Edits to a minibinder against interleukin-18-binding protein

The surface of the target covered by this binder is mixed in character: oily and aromatic side chains sit on strands and in loops, with acidic residues close by. The target is interleukin-18-binding protein from Salamandroidea, a member of a family known for capturing the inflammatory cytokine interleukin-18. The binder is a minibinder of 89 residues whose first two helices make the contacts. Every structure and every binding outcome described here comes from a structure prediction model; none has been measured.

Target sequence: MLLSLGLMLLVAACSGAPSSGSGVFIKFGPKIISPTNRTITPASDAEFQITCQANCSWEDLHLIYWLVNGTFVEDLYPDGRVSEGAPRNVPTRPFFIVESTLSFRSLSIREFRSNFTCVVQDPSGVDNRNFTLRRPPSSPKGLAHFDGNQKSTRLEPM

Starting design: MSIKEIYEQIKKQLEPMLERVKELSEDNEEFFKKLMEKFKKKALKYLRKVLEASGASEEEIEEALELAEDLFDEYEEKMEEFFEEAKKQ

The predicted pose of the binder on its target:
């Protein structure tokens, strides 16, 4: 999906445009800087968040968003169990940090089978990074195995 | 940044989106419609912000937003044409 976009953006480079300052002269494509690990292990299957951060040379006109298996979050999760917060700008000099946070009220097997892609784009380019989730370590409860008759786990009383 | 420059930066993002549509199958139509809508919301909000900061009247703002809407309509039509052509394949 994004390979063709990267090629197209390179072709769209404009020569001869008037320069209003050094910032306009030196525009770089956006670059995702966090998370650095492509496999993320949540601490539990309860509430969990992933924040994508990117360096951008454009203060405005940038987009940063998450895809789940190539689909926008709100389309795959209309009930909001997985949701995307409003993008946030963190001003730094001489460029901008933009963030998008993907929030999970809970994790199910669906999420452990999914690819989560952060995409950032602006007039200077596109960057993307794909993430997967690894199951958390075993839990003293809740991870009762439902693999037929072979195994069961007793829950401790509260 | 001038209004003319803002329109040029909007075009700079729209052209690659349109070219990407040409290289992908019709299965991506809903994705690109949503992507275009997300960009449109951001661009219109930015344009209003700049105009308000420059002291533009409400009438001037409405005119500029209408021109931006026309620009987005143009590219949406081009995108729809490409997806219709892709369905023939």
């Amino acid at each position: 999906m994004l390979l063709s976009l990267g090629l197209m953006l390179l072709v769209a480079a404009c020569s001869g445009a008037p320069s209003s300052g050094s910032g306009v002269f030196i525009k770089f494509g956006p670059k995702i800087i966090s998370p650095t690990n492509r496999t993320i292990t949540p601490a539990s299957d309860a509430e969990f968040q992933i924040t994508c951060q990117a360096n951008c040379s454009w203060e405005d006109l940038h987009l940063i968003y998450w895809l789940v298996n190539g689909t926008f979050v709100e389309d795959l999760y209309p009930d909001g169990r997985v949701s995307e917060g409003a993008p946030r700008n963190v001003p730094t000099r001489p460029f901008f940090i933009v963030e998008s946070t993907l929030s999970f009220r809970s994790l199910s097997i669906r999420e452990f089978r999914s690819n989560f892609t952060c995409v950032v784009q602006d007039p200077s380019g596109v960057d993307n990074r794909n993430f997967t989730l690894r199951r958390p370590p075993s839990s003293p409860k809740g991870l009762a195995h439902f693999d037929g008759n072979q195994k069961s786990t007793r829950l401790e009383p509260m | 940044m001038s209004i003319k420059e803002i329109y040029e930066q909007i075009k700079k993002q729209l052209e690659p989106m349109l070219e990407r549509v040409k290289e992908l199958s019709e299965d991506n139509e809903e994705f690109f419609k949503k992507l275009m809508e997300k960009f449109k919301k951001k661009a219109l909000k930015y344009l209003r912000k700049v105009l308000e900061a420059s002291g533009a009247s409400e009438e001037e703002i409405e005119e500029a937003l209408e021109l931006a809407e026309d620009l987005f309509d143009e590219y949406e039509e081009k995108m729809e044409e490409f997806f219709e052509e892709a369905k023939k394949q």

On the target, L63, Y65 and L67 lie in strands, W58 to H62 and F72 in loops, and E74 and D75 in a helix. A second segment, Q121 to G125, adds polar residues and P123. In the starting design, binder helix 1 reaches W58, L61, D122 and P123 through Q9, K12 and Q13. Binder helix 2 does the rest: F31 and L35 pack against the target's nonpolar residues, K34 and K38 pair with its acids, and K42, Y46 and K49 reach the loop around D60. This is the first working design, and each mutant below is compared with the working design of the moment.

1. The first mutant carries two edits in binder helix 2, L35Y and F39H. The modelled interaction gets much weaker, and the working design stays as it was. Before the edits, L35 packs on target Y65 and F72, while F39 sits at the edge of contact with target L61 and L63. Afterwards the model finds no reliable placement for the binder. Both edits bring polar groups to a nonpolar area, which may be the problem, but the pair cannot show which edit matters more.

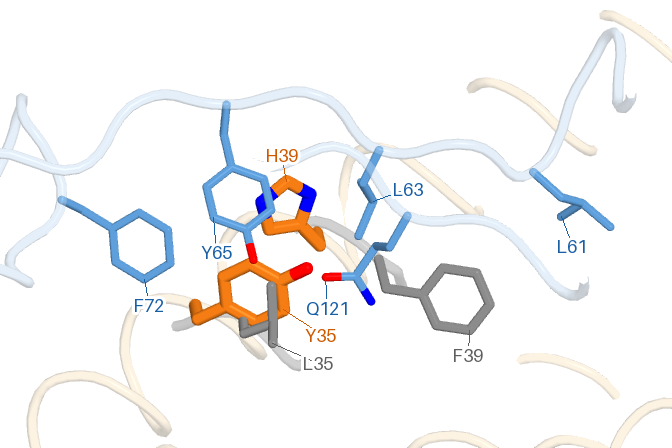
Close-up of L35Y and F39H laid onto the earlier design's pose, with the old side chains in gray, the new ones in orange and target residues L61, L63, Y65, F72 and Q121 in blue. Here and below, any dashes link polar atoms that lie close in one sampled model; the text goes by what most predictions agree on, which may be fewer bonds.

2. Edit K42G, also in binder helix 2, leaves the modelled interaction much weaker, so it is not kept. K42 packs on target H62 and its side chain hydrogen-bonds to the backbone of that residue. With glycine the prediction no longer gives a dependable pose. Glycine has no side chain to make either contact, and that loss probably contributes.

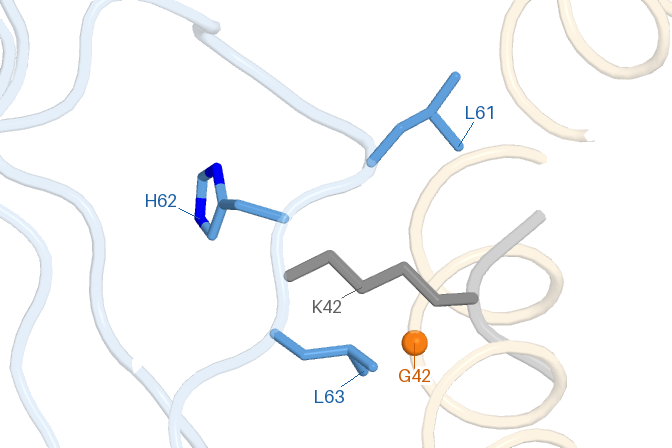
Close-up of K42G with target residues L61, H62 and L63.

3. Q9A in binder helix 1 and F32M in binder helix 2 are made together. The modelled interaction gets stronger, and both edits are carried forward. Q9 packs on target W58 and L61; A9 packs on W58 and P123 instead, as the whole pose shifts. Residue 32 has no steady contact with the target before or after. A small nonpolar alanine plausibly suits the W58 and P123 surface, but F32M is never tested alone, so the gain belongs to the pair.

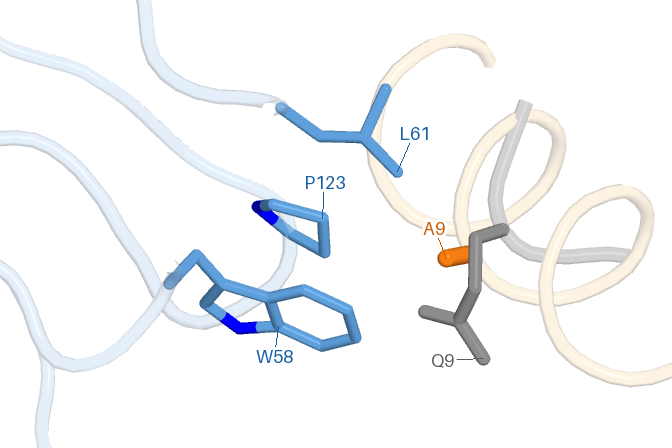
Close-up of Q9A with target residues W58, L61 and P123.

4. L35H returns to binder position 35 with a single edit. Again the modelled interaction is much weaker, and the working design is unchanged. Leucine's packing on target Y65 and F72 is replaced by a pose too uncertain to read. Histidine is more polar than leucine and probably fits this nonpolar contact poorly. Here one edit at position 35 is enough to do the damage.

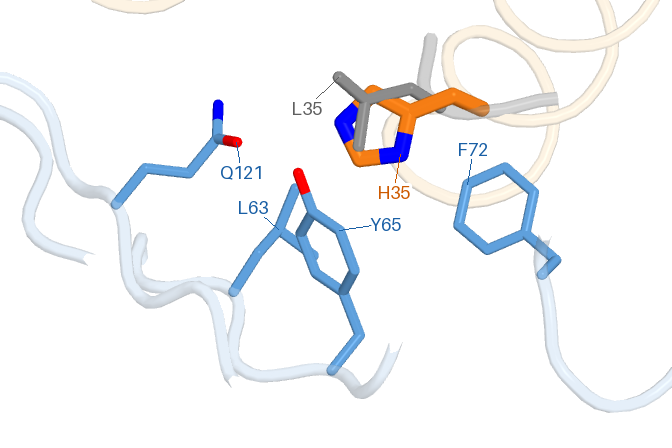
Close-up of L35H laid onto the earlier design's pose, with target residues L63, Y65, F72 and Q121.

5. With E19Y, in binder helix 1, the modelled interaction gets weaker, and the edit is dropped. Neither E19 nor Y19 holds a steady contact with the target, yet the pose shifts. Binder A9 loses target W58 and K42 loses its packing on H62, while binder I6, Y46 and V50 pick up target L7, A13 and L9, near the start of the target chain. The new contacts evidently do not make up for the old ones, though why this edit moves the binder is unclear.

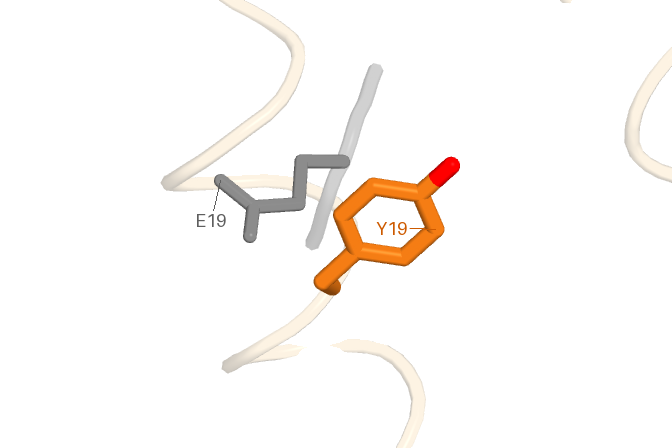
Close-up of E19Y, with the old binder laid onto the new pose and no target residue close enough to be drawn.

6. F82Y lies in binder helix 3, away from the interface. The modelled interaction stays about the same, and the working design is kept. Neither side chain touches the target steadily. The pose shifts a little and the hydrogen bond between binder K42 and target H62 disappears, without a clear cost. That bond alone therefore seems not to be decisive, whatever else K42 contributes.

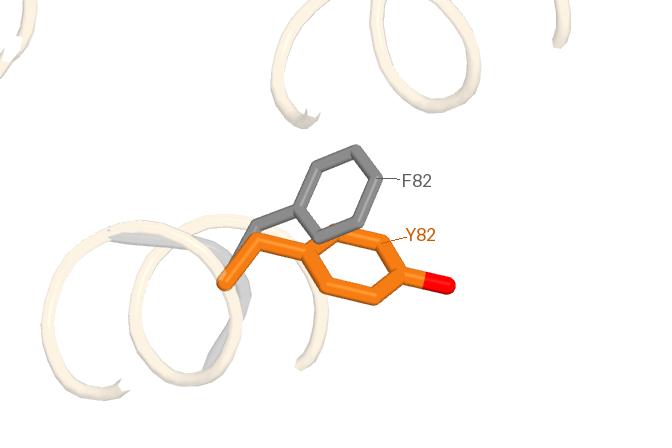
Close-up of F82Y, with the old binder laid onto the new pose and no target residue close enough to be drawn.

7. E19A in binder helix 1 is paired with K34I in binder helix 2. Together they make the modelled interaction much weaker, and neither is kept. E19 has no steady target contact, whereas K34 packs on target F72 and forms salt bridges with E74 and D75. No trustworthy pose remains after the change. Isoleucine cannot pair with those acids, a likely part of the loss, although this mutant does not separate the two edits.

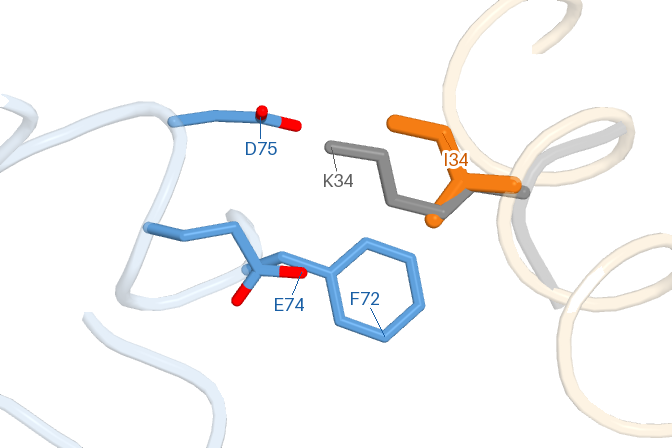
Close-up of K34I laid onto the earlier design's pose, with target residues F72, E74 and D75.

8. A43Q, in binder helix 2, gives a much weaker modelled interaction and is set aside. A43 only grazes target L61, while Q43 packs on it. The pose shifts, however, and two salt bridges vanish: binder K34 with target E74, and binder K49 with target D60. The larger glutamine may push the helix out of its favorable position, so that one added contact comes at the price of two charged pairs.

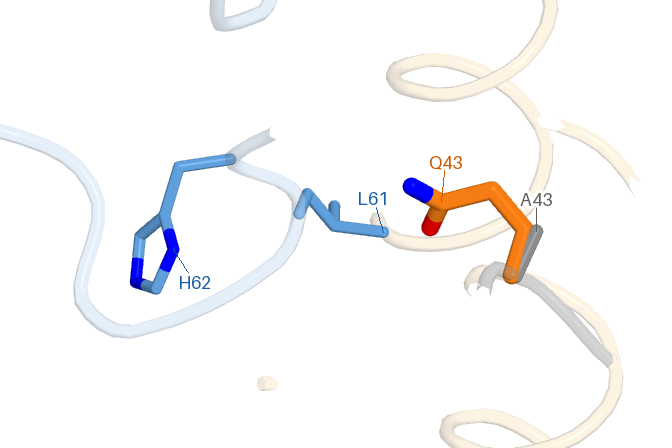
Close-up of A43Q, with the old binder laid onto the new pose and target residues L61 and H62.

9. K34E reverses the charge at binder position 34. The modelled interaction is much weaker than that of the working design, which remains in place. Lysine's packing on target F72 and its salt bridges with E74 and D75 give way to an unsettled prediction. Glutamate would face two acidic residues of like charge, and repulsion is the natural inference.

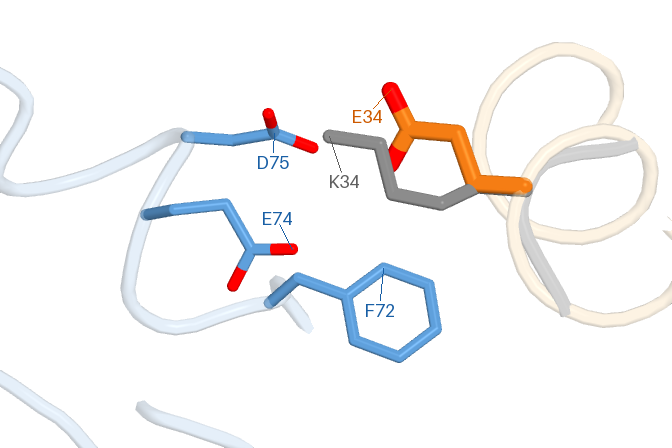
Close-up of K34E laid onto the earlier design's pose, with target residues F72, E74 and D75.

10. K34V puts a small nonpolar side chain at the same binder position. This too makes the modelled interaction much weaker, and the lysine stays. The contacts at stake are again target F72, E74 and D75, and again no firm pose emerges. Valine brings no repulsive charge, so the missing positive charge itself appears to matter.

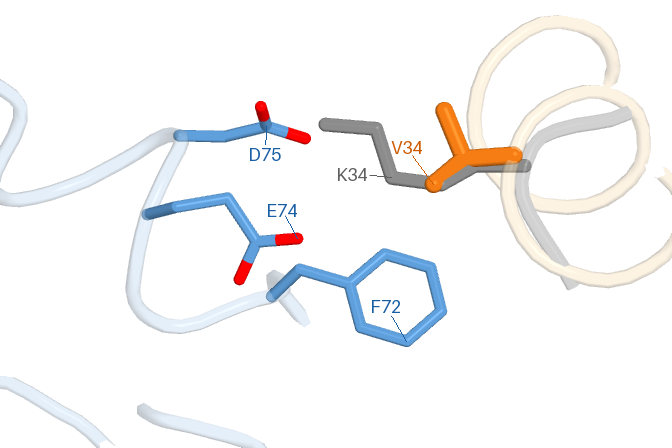
Close-up of K34V laid onto the earlier design's pose, with target residues F72, E74 and D75.

11. M17F in binder helix 1 is combined with K34F in binder helix 2. The modelled interaction gets much weaker, and both edits are discarded. The binder takes up a different pose, in which F34 packs on target L63, Y65, F72 and Q121, but the salt bridges with E74 and D75 are gone. M17, which had slight contact with target L63 and Q121, becomes an F17 with none that lasts. Extra aromatic packing seems unable to replace the lost charge pairs, though M17F may share the blame.

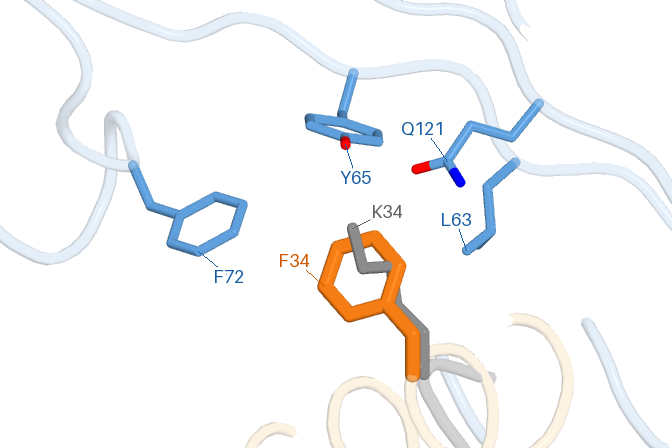
Close-up of K34F, with the old binder laid onto the new pose and target residues L63, Y65, F72 and Q121.

12. R20M, in binder helix 1, leaves the modelled interaction about level with the working design, and it is not adopted. R20 packs on target V126; after a shift in pose, M20 packs on target M8 and L9 instead. One peripheral nonpolar contact is exchanged for others, which may be why little changes.

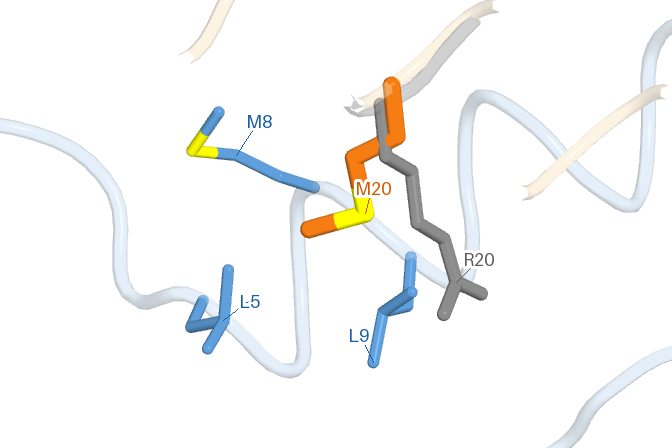
Close-up of R20M, with the old binder laid onto the new pose and target residues L5, M8 and L9.

13. E19H in binder helix 1 and Y46N in binder helix 2 are tried together. The modelled interaction gets weaker, and the working design stands. Position 19 has no steady target contact in either version. Y46 packs on target D60 and L61, and N46 still does. Asparagine is smaller and lacks the aromatic ring, so its packing may be poorer, but E19H could also contribute.

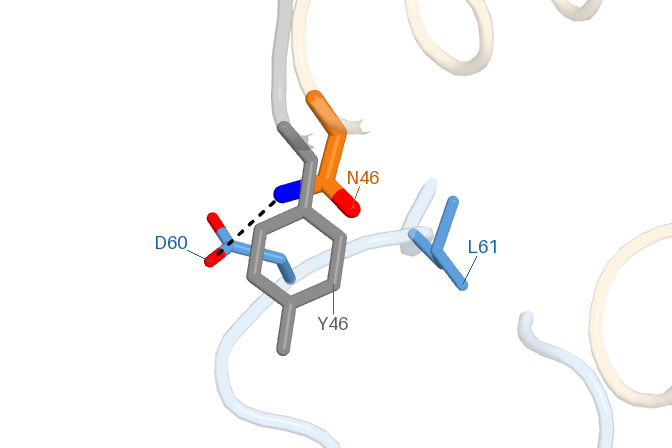
Close-up of Y46N with target residues D60 and L61.

14. E15Y, in binder helix 1, makes the modelled interaction weaker and is not carried forward. Neither E15 nor Y15 has a steady contact with the target, yet the binder settles in a different pose. The contacts do not explain why.

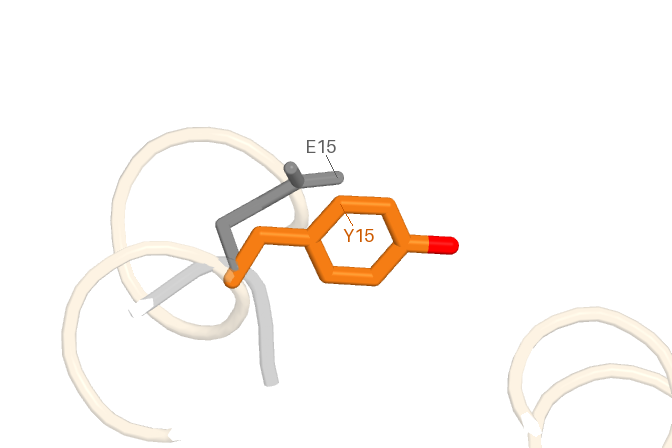
Close-up of E15Y, with the old binder laid onto the new pose and no target residue close enough to be drawn.

15. N28K sits in a binder loop. The modelled interaction gets stronger, and K28 joins A9 and M32 in the working design. Neither N28 nor K28 touches the target steadily, so the contacts offer no reason for the gain.

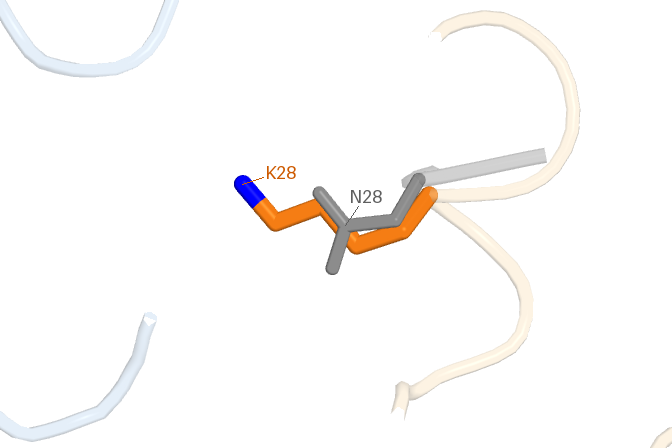
Close-up of N28K, with no target residue close enough to be drawn.

16. P16M, in binder helix 1, makes the modelled interaction stronger, and the edit is kept. P16 has no steady target contact, whereas M16 packs on target P123 and G125. Elsewhere, binder I10 and K42 now pack on target L61, and K42 takes over the salt bridge with D60 that K49 gives up. Methionine's longer nonpolar side chain plausibly suits the surface around P123.

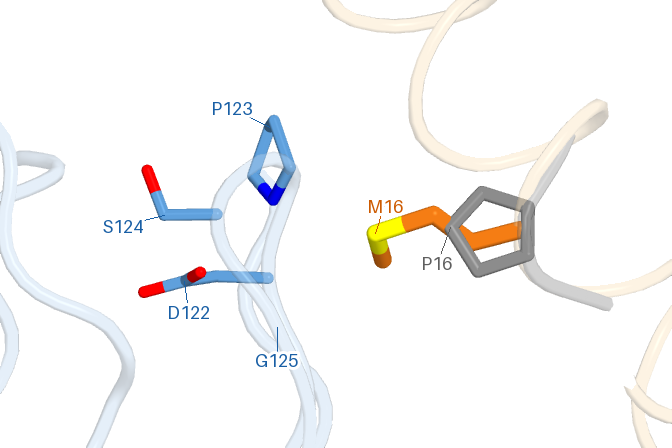
Close-up of P16M, with the old binder laid onto the new pose and target residues D122, P123, S124 and G125.

The best design overall is this last one, carrying Q9A, F32M, N28K and P16M. Its modelled interaction is much stronger than that of the starting design.

Final design: MSIKEIYEAIKKQLEMMLERVKELSEDKEEFMKKLMEKFKKKALKYLRKVLEASGASEEEIEEALELAEDLFDEYEEKMEEFFEEAKKQ

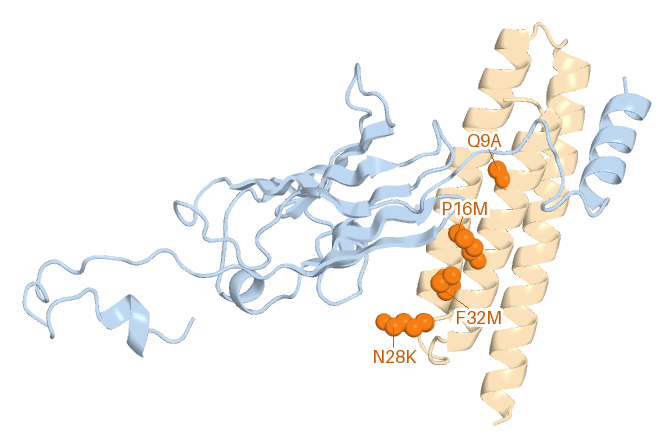
The whole final complex, with the target in pale blue, the binder in pale orange and the side chains that differ from the start as orange spheres.

What this target wants from a binder

The predictions favor a binder that answers both sides of this surface, oily and acidic. Position 34 gives the clearest lesson. Lysine pairs with target E74 and D75 while packing on F72, and valine or glutamate alone costs a great deal; isoleucine and phenylalanine fare as badly, though each came with a second edit. A long, positively charged side chain is favored there, and neither a nonpolar nor an acidic one replaces it.

Next to it, position 35 favors a nonpolar side chain such as leucine against target Y65 and F72. Histidine alone is very costly, and tyrosine fails in company with F39H. Position 42 favors lysine over glycine, to reach target H62 and, in the final design, D60. Position 43 favors a small residue, since glutamine disturbs the pose. At position 46, tyrosine looks preferable to asparagine, but that comparison is clouded by E19H.

On helix 1, methionine at position 16 suits target P123 and G125, and alanine at position 9 is acceptable beside W58 and P123, its own share of the gain unproven. F31, K38, K12 and Q13 also touch the target in the final design, but no edit tests them.

Residues away from the interface still deserve care. Tyrosine at position 15 or 19 weakens the prediction without touching the target, lysine at position 28 strengthens it, and F82Y changes little. Above all, the predictions advise against trading the charged pairs for extra packing, and against judging an edit by its own new contact when the whole pose may move.